# Designing a minibinder against SlmA

The target is the nucleoid occlusion factor SlmA from *Clostridium magnum*.

Target sequence: MPNKTFLNLSKERQEEIIEICVEEFSTHDYDSASLNRIIEKLGIAKGSFYRYFDNKTDLYEFLVDYVLDKKINYIKDFYEYDSGKCDMDIPRKIVYRLIEFDFIYFNYSSFILSFMNNKNLNECEIRKGKPAHCIIVDLQNKGLIRKDIDIDLIEFRLFRNLVLLRDFIIRKLNMSTEELSQGETTYRKYEKPISVIVEQYCDMLANGLKTK

Starting binder sequence: MSDFIILILLFLIKYFWFFYFYFMDKSDDDDDDDDEKSKRRKKRAEYYGNAGEDIYDIVVEALQ

The two are predicted to dock like this:
């Protein structure tokens, strides 16, 4: 968790520090990420940085919590708050919201992807079991989903395709790294072609590939 | 359509509960850390667990 000195900074300064830190951890794995590079980019004394965060682990855990909370709140408002606001069904609305976040907050999206590929995270999943396994088994026991499909295959279908949709869109629309760094500005520029791809993705999942 | 809603909601449940287990595991790994760090990690784990339970209830209701 951050020290009081960090929390007393203006929100603008806190966000500036967070963005520089997130960029380092999104472009390097945890072990290769360098506090010295972060400190240099911030233009502060090394001692000043350690008044904000005790060590690399405390910084990383704060970033994980901050970025995930931001994504959760971005998606969660959609569930409960304004279902009458949109003509789209709930699953389609969720996919649009996820992709909107991924482009508006591109660096945060990249940080989450890097986090999910982290070696320690994979070891945690092995030690604690797979959360999706428990959930799928529970729904099967309630008779709500079928029991004759391998659970790992169900999880693979759920997770991999949706996680990779951002990168598919980037390649399909030939978006540059420089453009992606502009976040919401670039999202608004590409919003229509992104929307076409997302709608086709949702329609394919809902209705399949067979001609009518 | 029910397959699509199931797939997306299970994706979100995995997303939240995966981080619940991450913060619970970090809480268990603390050796001689002070009680405040451990309490904060458990509080974060509870937050993500509660979010996952809320979405799970939505999925169950939607499937009935």
């Amino acid at each position: 968790m951050p020290n009081k000195t960090f929390l007393n900074l203006s929100k603008e300064r806190q966000e500036e520090i967070i963005e520089i830190c997130v960029e380092e951890f999104s472009t390097h794995d945890y072990d290769s990420a360098s506090l010295n590079r972060i400190i240099e980019k911030l233009g502060i004394a090394k001692g000043s940085f350690y008044r904000y965060f005790d060590n690399k682990t405390d910084l990383y855990e704060f970033l994980v919590d901050y970025v995930l909370d931001k994504k959760i709140n971005y998606i969660k408002d959609f569930y409960e708050y304004d279902s009458g606001k949109c003509d789209m069904d709930i699953p389609r609305k969720i996919v649009y919201r996820l992709i909107e976040f991924d482009f508006i907050y591109f660096n945060y999206s990249s940080f989450i992807l890097s986090f999910m590929n982290n070696k320690n995270l994979n070891e945690c999943e092995i030690r604690k079991g797979k959360p999706a396994h428990c959930i799928i088994v529970d729904l099967q026991n309630k008779g709500l989903i079928r029991k004759d499909i391998d659970i790992d295959l169900i999880e693979f279908r759920l997770f991999r395709n949706l996680v990779l949709l951002r990168d598919f869109i980037i390649r399909k629309l030939n978006m540059s790294t420089e453009e992606l760094s502009q976040g919401e500005t670039t999202y608004r520029k590409y919003e229509k072609p992104i929307s076409v791809i997302v709608e086709q993705y949702c329609d394919m999942l809902a209705n399949g590939l067979k001609t009518k | 359509m029910s397959d699509f809603i199931i797939l997306i909601l299970l994706f979100l449940i995995k997303y939240f509960w995966f981080f619940y287990f991450y913060f619970m595991d970090k809480s268990d790994d603390d050796d001689d850390d002070d009680d405040e760090k451990s309490k904060r990690r458990k509080k974060r784990a509870e937050y993500y667990g509660n979010a996952g339970e809320d979405i799970y209830d939505i999925v169950v209701e939607a499937l009935q």

All structures and binding outcomes here are computed predictions, not measurements.

## The binder's first helix

What happens on changing the binder's isoleucines 8 and 13 to valine, tyrosine 22 to phenylalanine and lysine 26 to arginine? On the target, Ile8 touches Pro91, Ile94 and Val95, Ile13 touches Ile135, Tyr22 meets Phe115, and Lys26 pairs with Glu61.

Computed binding goes up, making this mutant the running best. The original contacts survive, Arg26 also packs against Glu61, and Phe22 adds the target's Glu61, Val64 and Leu121. Dropping the hydroxyl may suit this largely nonpolar patch, though no substitution is tested alone.

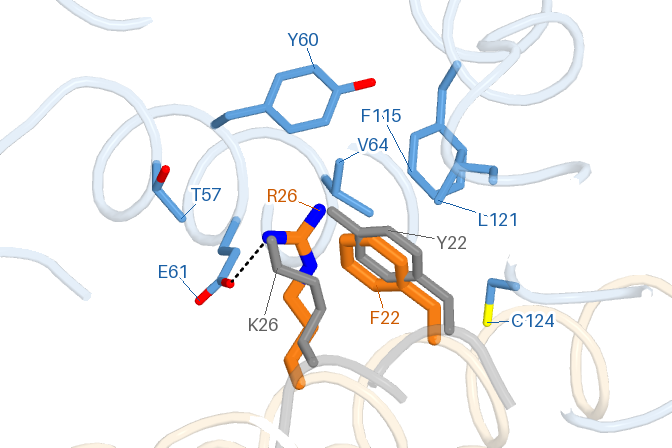
Tyrosine 22 to phenylalanine and lysine 26 to arginine near Glu61 and Phe115, with old side chains gray, new ones orange and target residues blue. The close-ups each come from a single predicted structure, whose polar contacts are dashed; the text goes by what most predictions agree on, which may be fewer bonds.

How about isoleucine 5 to leucine with lysine 14 to alanine? Ile5 rests on the target's Pro91, and Lys14 on its Ala132 and Phe159.

The pair is predicted to be beneficial and is carried forward. Both positions keep their partners, while the binder's Tyr15 and Phe18 now reach Phe159. Removing a long, charged side chain may let the hydrophobic surfaces close together, but Leu5 could also contribute.

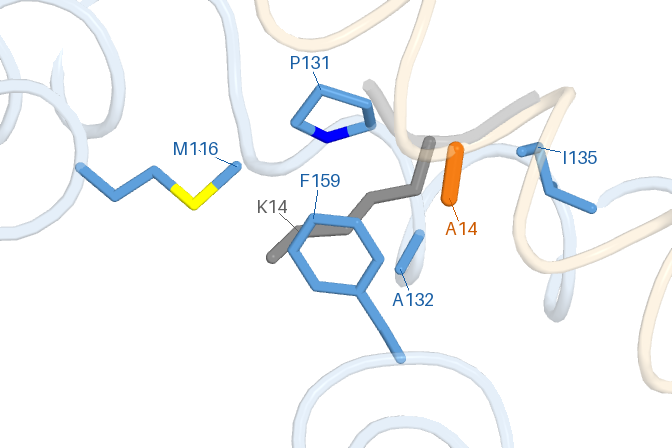
Lysine 14 to alanine beside the target's Ala132 and Phe159.

What comes of phenylalanine 4 to tyrosine, tryptophan 17 to phenylalanine, phenylalanine 21 to leucine and isoleucine 55 to leucine? Phe4 sits among the target's Pro91, Arg92, Cys202, Leu205 and Ala206. Trp17 covers its Pro131 and Ile135, Phe21 lies along its Lys128 to Cys134 stretch, and second-helix Ile55 touches its Tyr79.

Computed binding falls sharply. Tyr4 hydrogen-bonds to Arg92's backbone and Phe17 keeps both partners, but Leu21 shifts toward the target's Cys124 and Leu55 loses steady contact. Smaller side chains and a hydroxyl in nonpolar surroundings could each cost something.

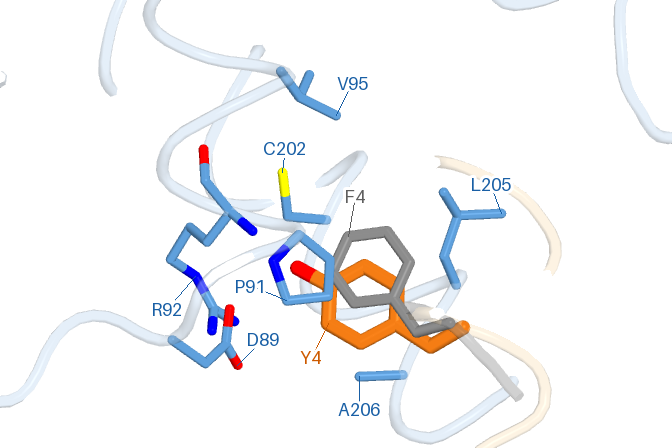
Phenylalanine 4 to tyrosine among the target's Pro91, Arg92 and Leu205.

## Around the target's Glu61 and Asp65

What does arginine 40 to tryptophan do? This second-helix arginine touches the target's Met1 and hydrogen-bonds to its Pro2 backbone.

The substitution is computed to be favorable and joins the running best. Trp40 gives up that bond but keeps Met1 and adds the target's Glu61, Phe62 and Asp65. The broad ring probably buries more surface than arginine does.

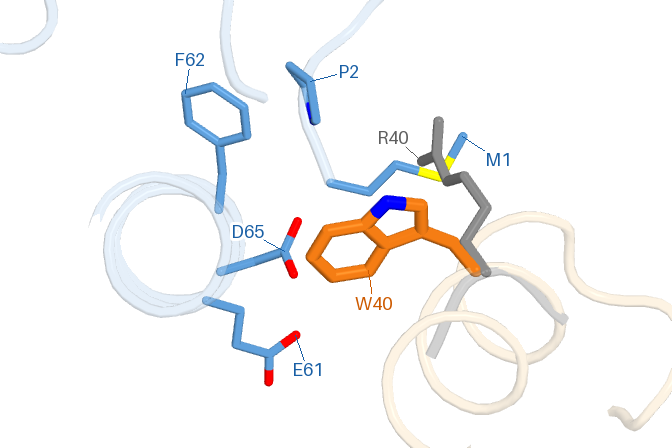
Arginine 40 to tryptophan near the target's Met1, Glu61, Phe62 and Asp65.

And phenylalanine 22 to leucine, arginine 26 to tyrosine, tyrosine 48 to serine and leucine 63 to alanine? Phe22 occupies the target's Phe115 patch, and Arg26 pairs with its Glu61. Tyr48 hydrogen-bonds to the target's Asp65 and covers its Leu68 and Ile72, while Leu63 meets its Leu144.

This mutant is predicted to be strongly deleterious. The model cannot place it reliably, so its contacts are unknown. Shrinking three side chains while removing a salt bridge plausibly takes away too much support.

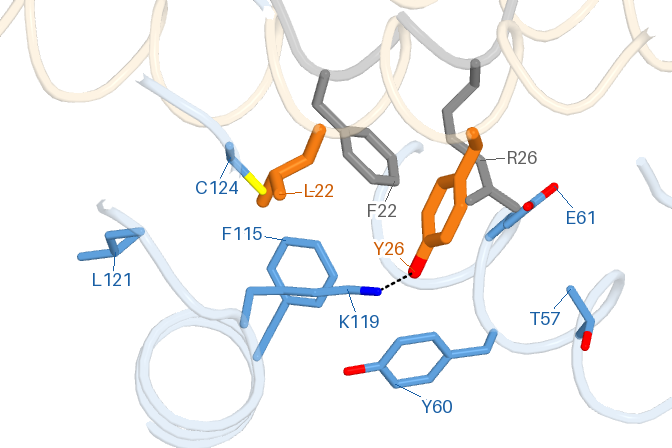
Phenylalanine 22 to leucine and arginine 26 to tyrosine, with the target's Glu61, Phe115 and Leu121.

## The aromatic contacts and their neighbors

What is the effect of tryptophan 17 to glutamate? The ring lies across the target's Pro131 and Ile135.

Computed binding goes down. Glu17 keeps only Ile135, and the binder's Phe21 loses the target's Gly129 and Cys134. A carboxylate is probably a poor cover for this nonpolar surface.

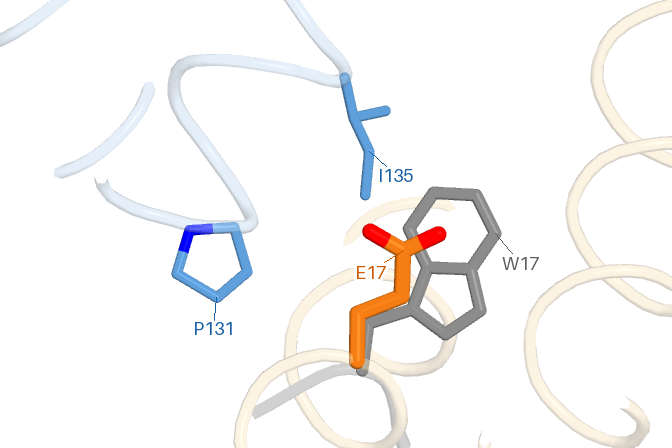
Tryptophan 17 to glutamate beside the target's Pro131 and Ile135.

How do methionine 1 to isoleucine, phenylalanine 11 to leucine, tyrosine 48 to tryptophan and leucine 63 to phenylalanine fare together? The binder's Met1 has no stable partner, while Phe11 nestles against the target's Leu98, Phe159, Leu162 and Val163. Tyr48 bonds to both side chain and backbone of the target's Asp65, and Leu63 touches its Leu144.

They are computed to be highly unfavorable. Leu11 loses Leu98 and Val163, and Trp48 adds the target's Asp69 but drops the backbone bond. Positions 1 and 63 show no change in contacts. An underfilled pocket at position 11 is one plausible cause.

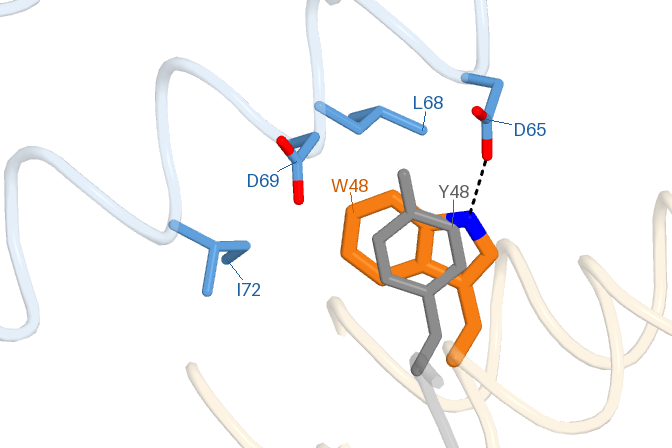
Tyrosine 48 to tryptophan near the target's Asp65, Leu68, Asp69 and Ile72.

What about serine 2 to lysine, leucine 5 to isoleucine, aspartate 25 to glutamine and arginine 41 to asparagine? Ser2 makes no lasting contact, and Leu5 touches the target's Ile90 and Pro91. Asp25 and Arg41 form salt bridges with its Arg127 and Glu61, respectively.

The combination is predicted to be deleterious. Lys2 finds no partner, and Ile5 trades Ile90 for the target's Cys86. Both salt bridges vanish with the neutral amides, which may explain the decline.

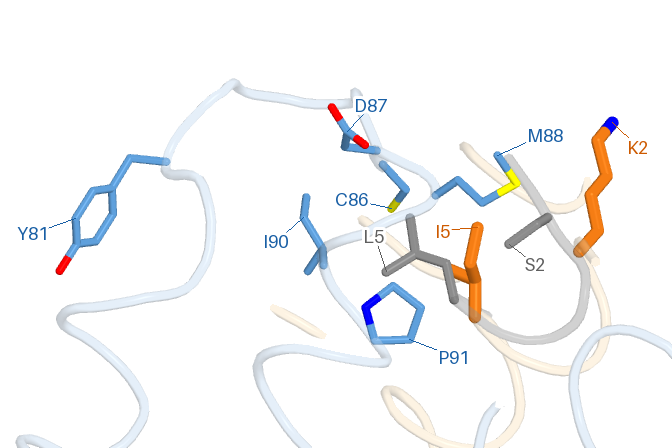
Leucine 5 to isoleucine and serine 2 to lysine, with the target's Cys86, Ile90 and Pro91.

## The first helix's hydrophobic face

What follows from phenylalanine 4 to isoleucine alone? Phe4 lies between the target's Pro91 and Arg92 and its Cys202, Leu205 and Ala206.

Computed binding drops. Ile4 keeps all but Arg92, and farther along the helix Leu10 and Trp17 lose the target's Leu158 and Pro131. A smaller, branched side chain may seat the helix less well than the flat ring.

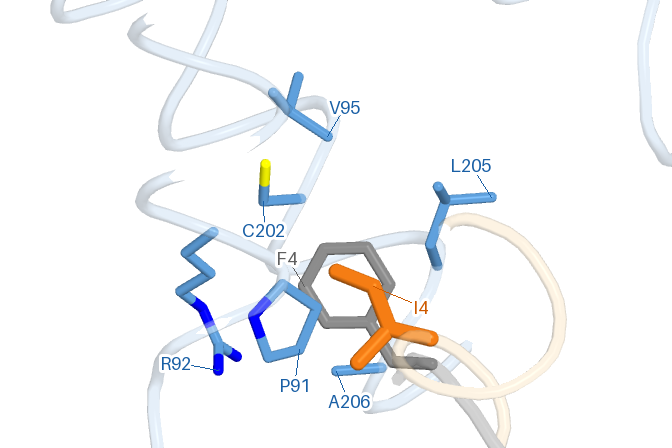
Phenylalanine 4 to isoleucine among the target's Pro91, Arg92, Cys202 and Leu205.

Where does alanine 14 to proline lead? Ala14 sits mid-helix against the target's Ala132 and Phe159.

This is computed to be unfavorable. Pro14 adds the target's Pro131 and Ile135, but the binder's Tyr15 loses its hydrogen bond to the target's Lys71. Proline cannot donate a backbone hydrogen bond, so helix distortion probably outweighs the extra packing.

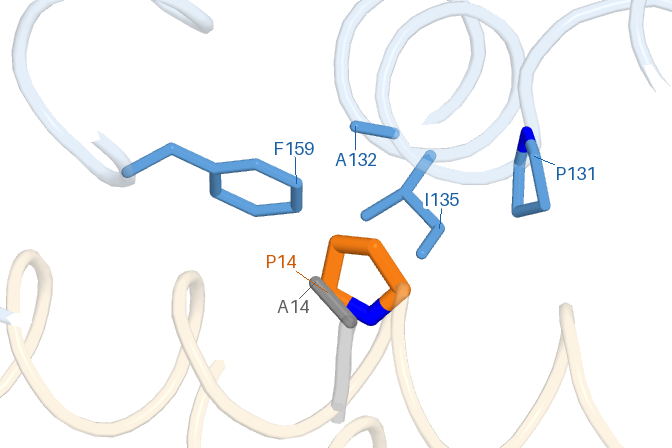
Alanine 14 to proline near the target's Pro131, Ala132, Ile135 and Phe159.

How does tryptophan 17 to aspartate turn out? Trp17 still covers the target's Pro131 and Ile135.

The substitution is predicted to be deleterious. Asp17 only grazes those residues and the neighboring Ala132. As with glutamate, trading a large ring for a charge likely leaves hydrophobic surface poorly covered.

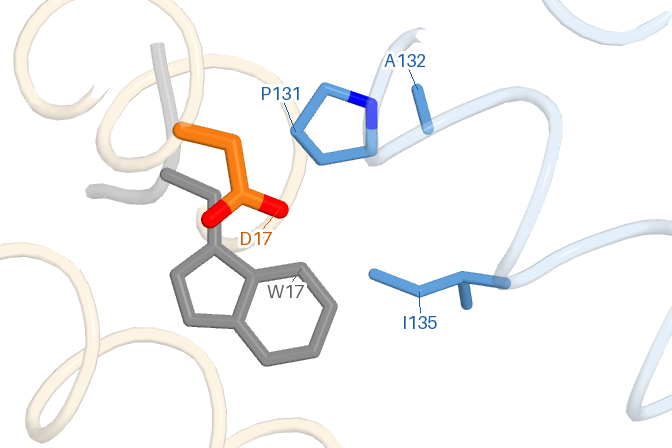
Tryptophan 17 to aspartate beside the target's Pro131, Ala132 and Ile135.

What results from phenylalanine 11 to tyrosine, phenylalanine 18 to isoleucine, arginine 26 to tryptophan and arginine 41 to leucine? Phe11 fills the pocket at the target's Leu98 and Val163, and Phe18 touches its Phe115, Met116, Leu121 and Pro131. Both arginines pair with its Glu61.

Computed binding goes down steeply. Tyr11 loses Leu98 and Val163, as leucine does, suggesting a pocket sensitive to shape. Ile18 loses Phe115, and both salt bridges disappear, although the binder's Lys37 picks up Glu61. These losses cannot be weighed separately.

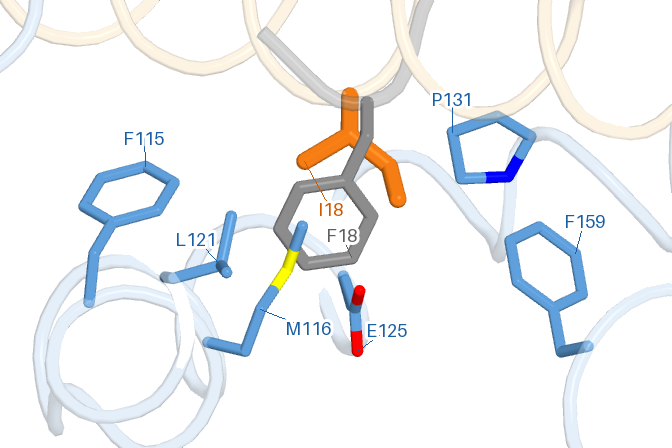
Phenylalanine 18 to isoleucine near the target's Phe115, Met116, Leu121 and Pro131.

## Around the target's Asp69 and Pro131

What changes with leucine 5 to isoleucine and tyrosine 47 to glutamine? Leu5 touches the target's Ile90 and Pro91, while Tyr47 packs against and hydrogen-bonds to its Asp69.

The pair is computed to be unfavorable. Ile5 keeps only Pro91, and Gln47 holds no steady contact, perhaps lacking tyrosine's rigid reach. Either loss could matter.

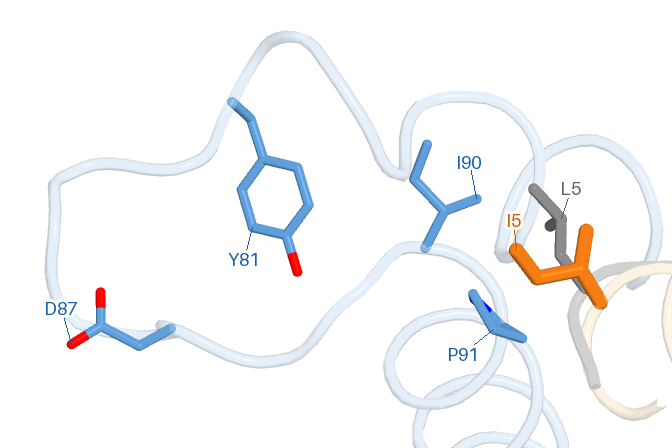
Leucine 5 to isoleucine beside the target's Ile90 and Pro91.

And methionine 1 to phenylalanine, leucine 10 to tyrosine, phenylalanine 18 to proline and phenylalanine 21 to tyrosine? The binder's Met1 has no steady partner, and Leu10 meets the target's Leu139 and Leu158. Phe18 spans the target's Phe115, Met116, Leu121 and Pro131, and Phe21 follows its Lys128 to Cys134 stretch.

Computed binding declines greatly. Phe1 stays unengaged, Tyr10 gains neighbors but loses Leu139, Tyr21 leaves Cys134, and Pro18 retains only Leu121. Proline is a likely contributor, since it removes a ring and may bend the helix.

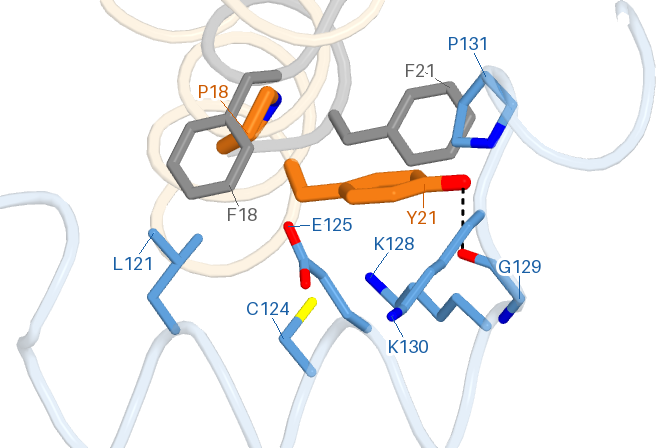
Phenylalanine 21 to tyrosine and phenylalanine 18 to proline near the target's Leu121, Lys128 and Pro131.

What do alanine 14 to isoleucine and phenylalanine 21 to tryptophan bring? Ala14 touches the target's Ala132 and Phe159, and Phe21 its Lys128, Gly129, Lys130, Pro131 and Cys134.

This mutant is predicted to be neutral, so the running best stands. Ile14 adds the target's Ile135 and Leu158, and Trp21 trades Gly129 and Lys130 for Cys124. The binder's Phe18 loses the target's Phe115 and Met116, so gains and losses may cancel.

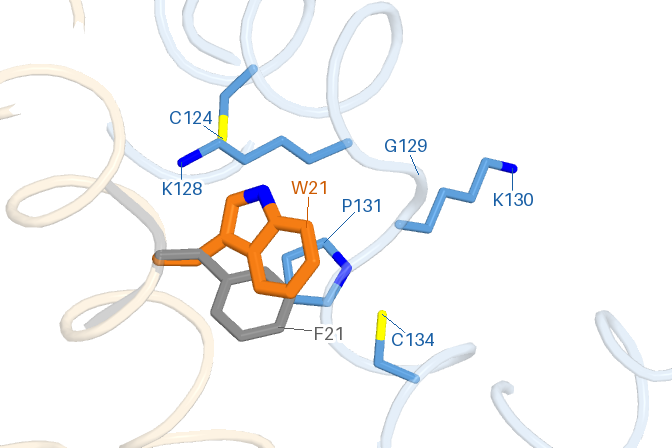
Phenylalanine 21 to tryptophan near the target's Cys124, Lys128, Pro131 and Cys134.

## What SlmA wants from a binder

The best design carries Leu5, Val8, Val13, Ala14, Phe22, Arg26 and Trp40. It has a confidently modelled interface and is predicted to bind far better than the start.

Final binder sequence: MSDFLILVLLFLVAYFWFFYFFFMDRSDDDDDDDDEKSKWRKKRAEYYGNAGEDIYDIVVEALQ

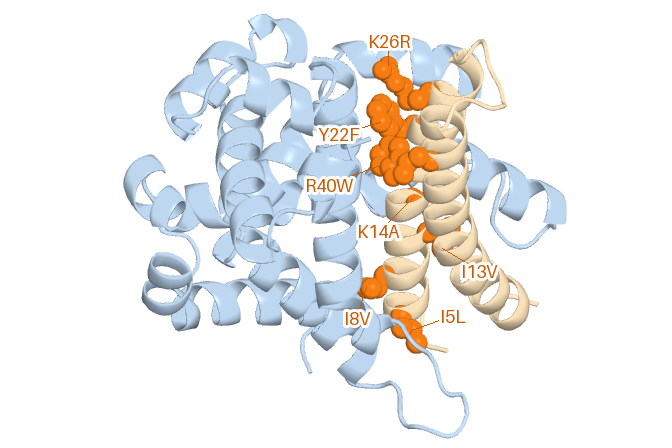
The final complex, with the target pale blue, the binder pale orange and side chains that differ from the start as orange spheres.

The predictions favor an unbroken first helix with an aromatic face. Single substitutions support Phe4 by the target's Pro91 and Trp17 over its Pro131 and Ile135, as well as second-helix Trp40 by its Phe62. Combined substitutions point less directly to phenylalanine at binder positions 11, 18 and 22, a large ring at 21, leucine at 5, and alanine or perhaps isoleucine at 14.

Among the polar contacts, they favor keeping the binder's Arg26 and Arg41 against the target's Glu61, Asp25 against its Arg127, and Tyr47 and Tyr48 bonded to its Asp69 and Asp65. They disfavor proline within the first helix, acidic residues at position 17, shrinking the main aromatic side chains and removing several salt bridges at once.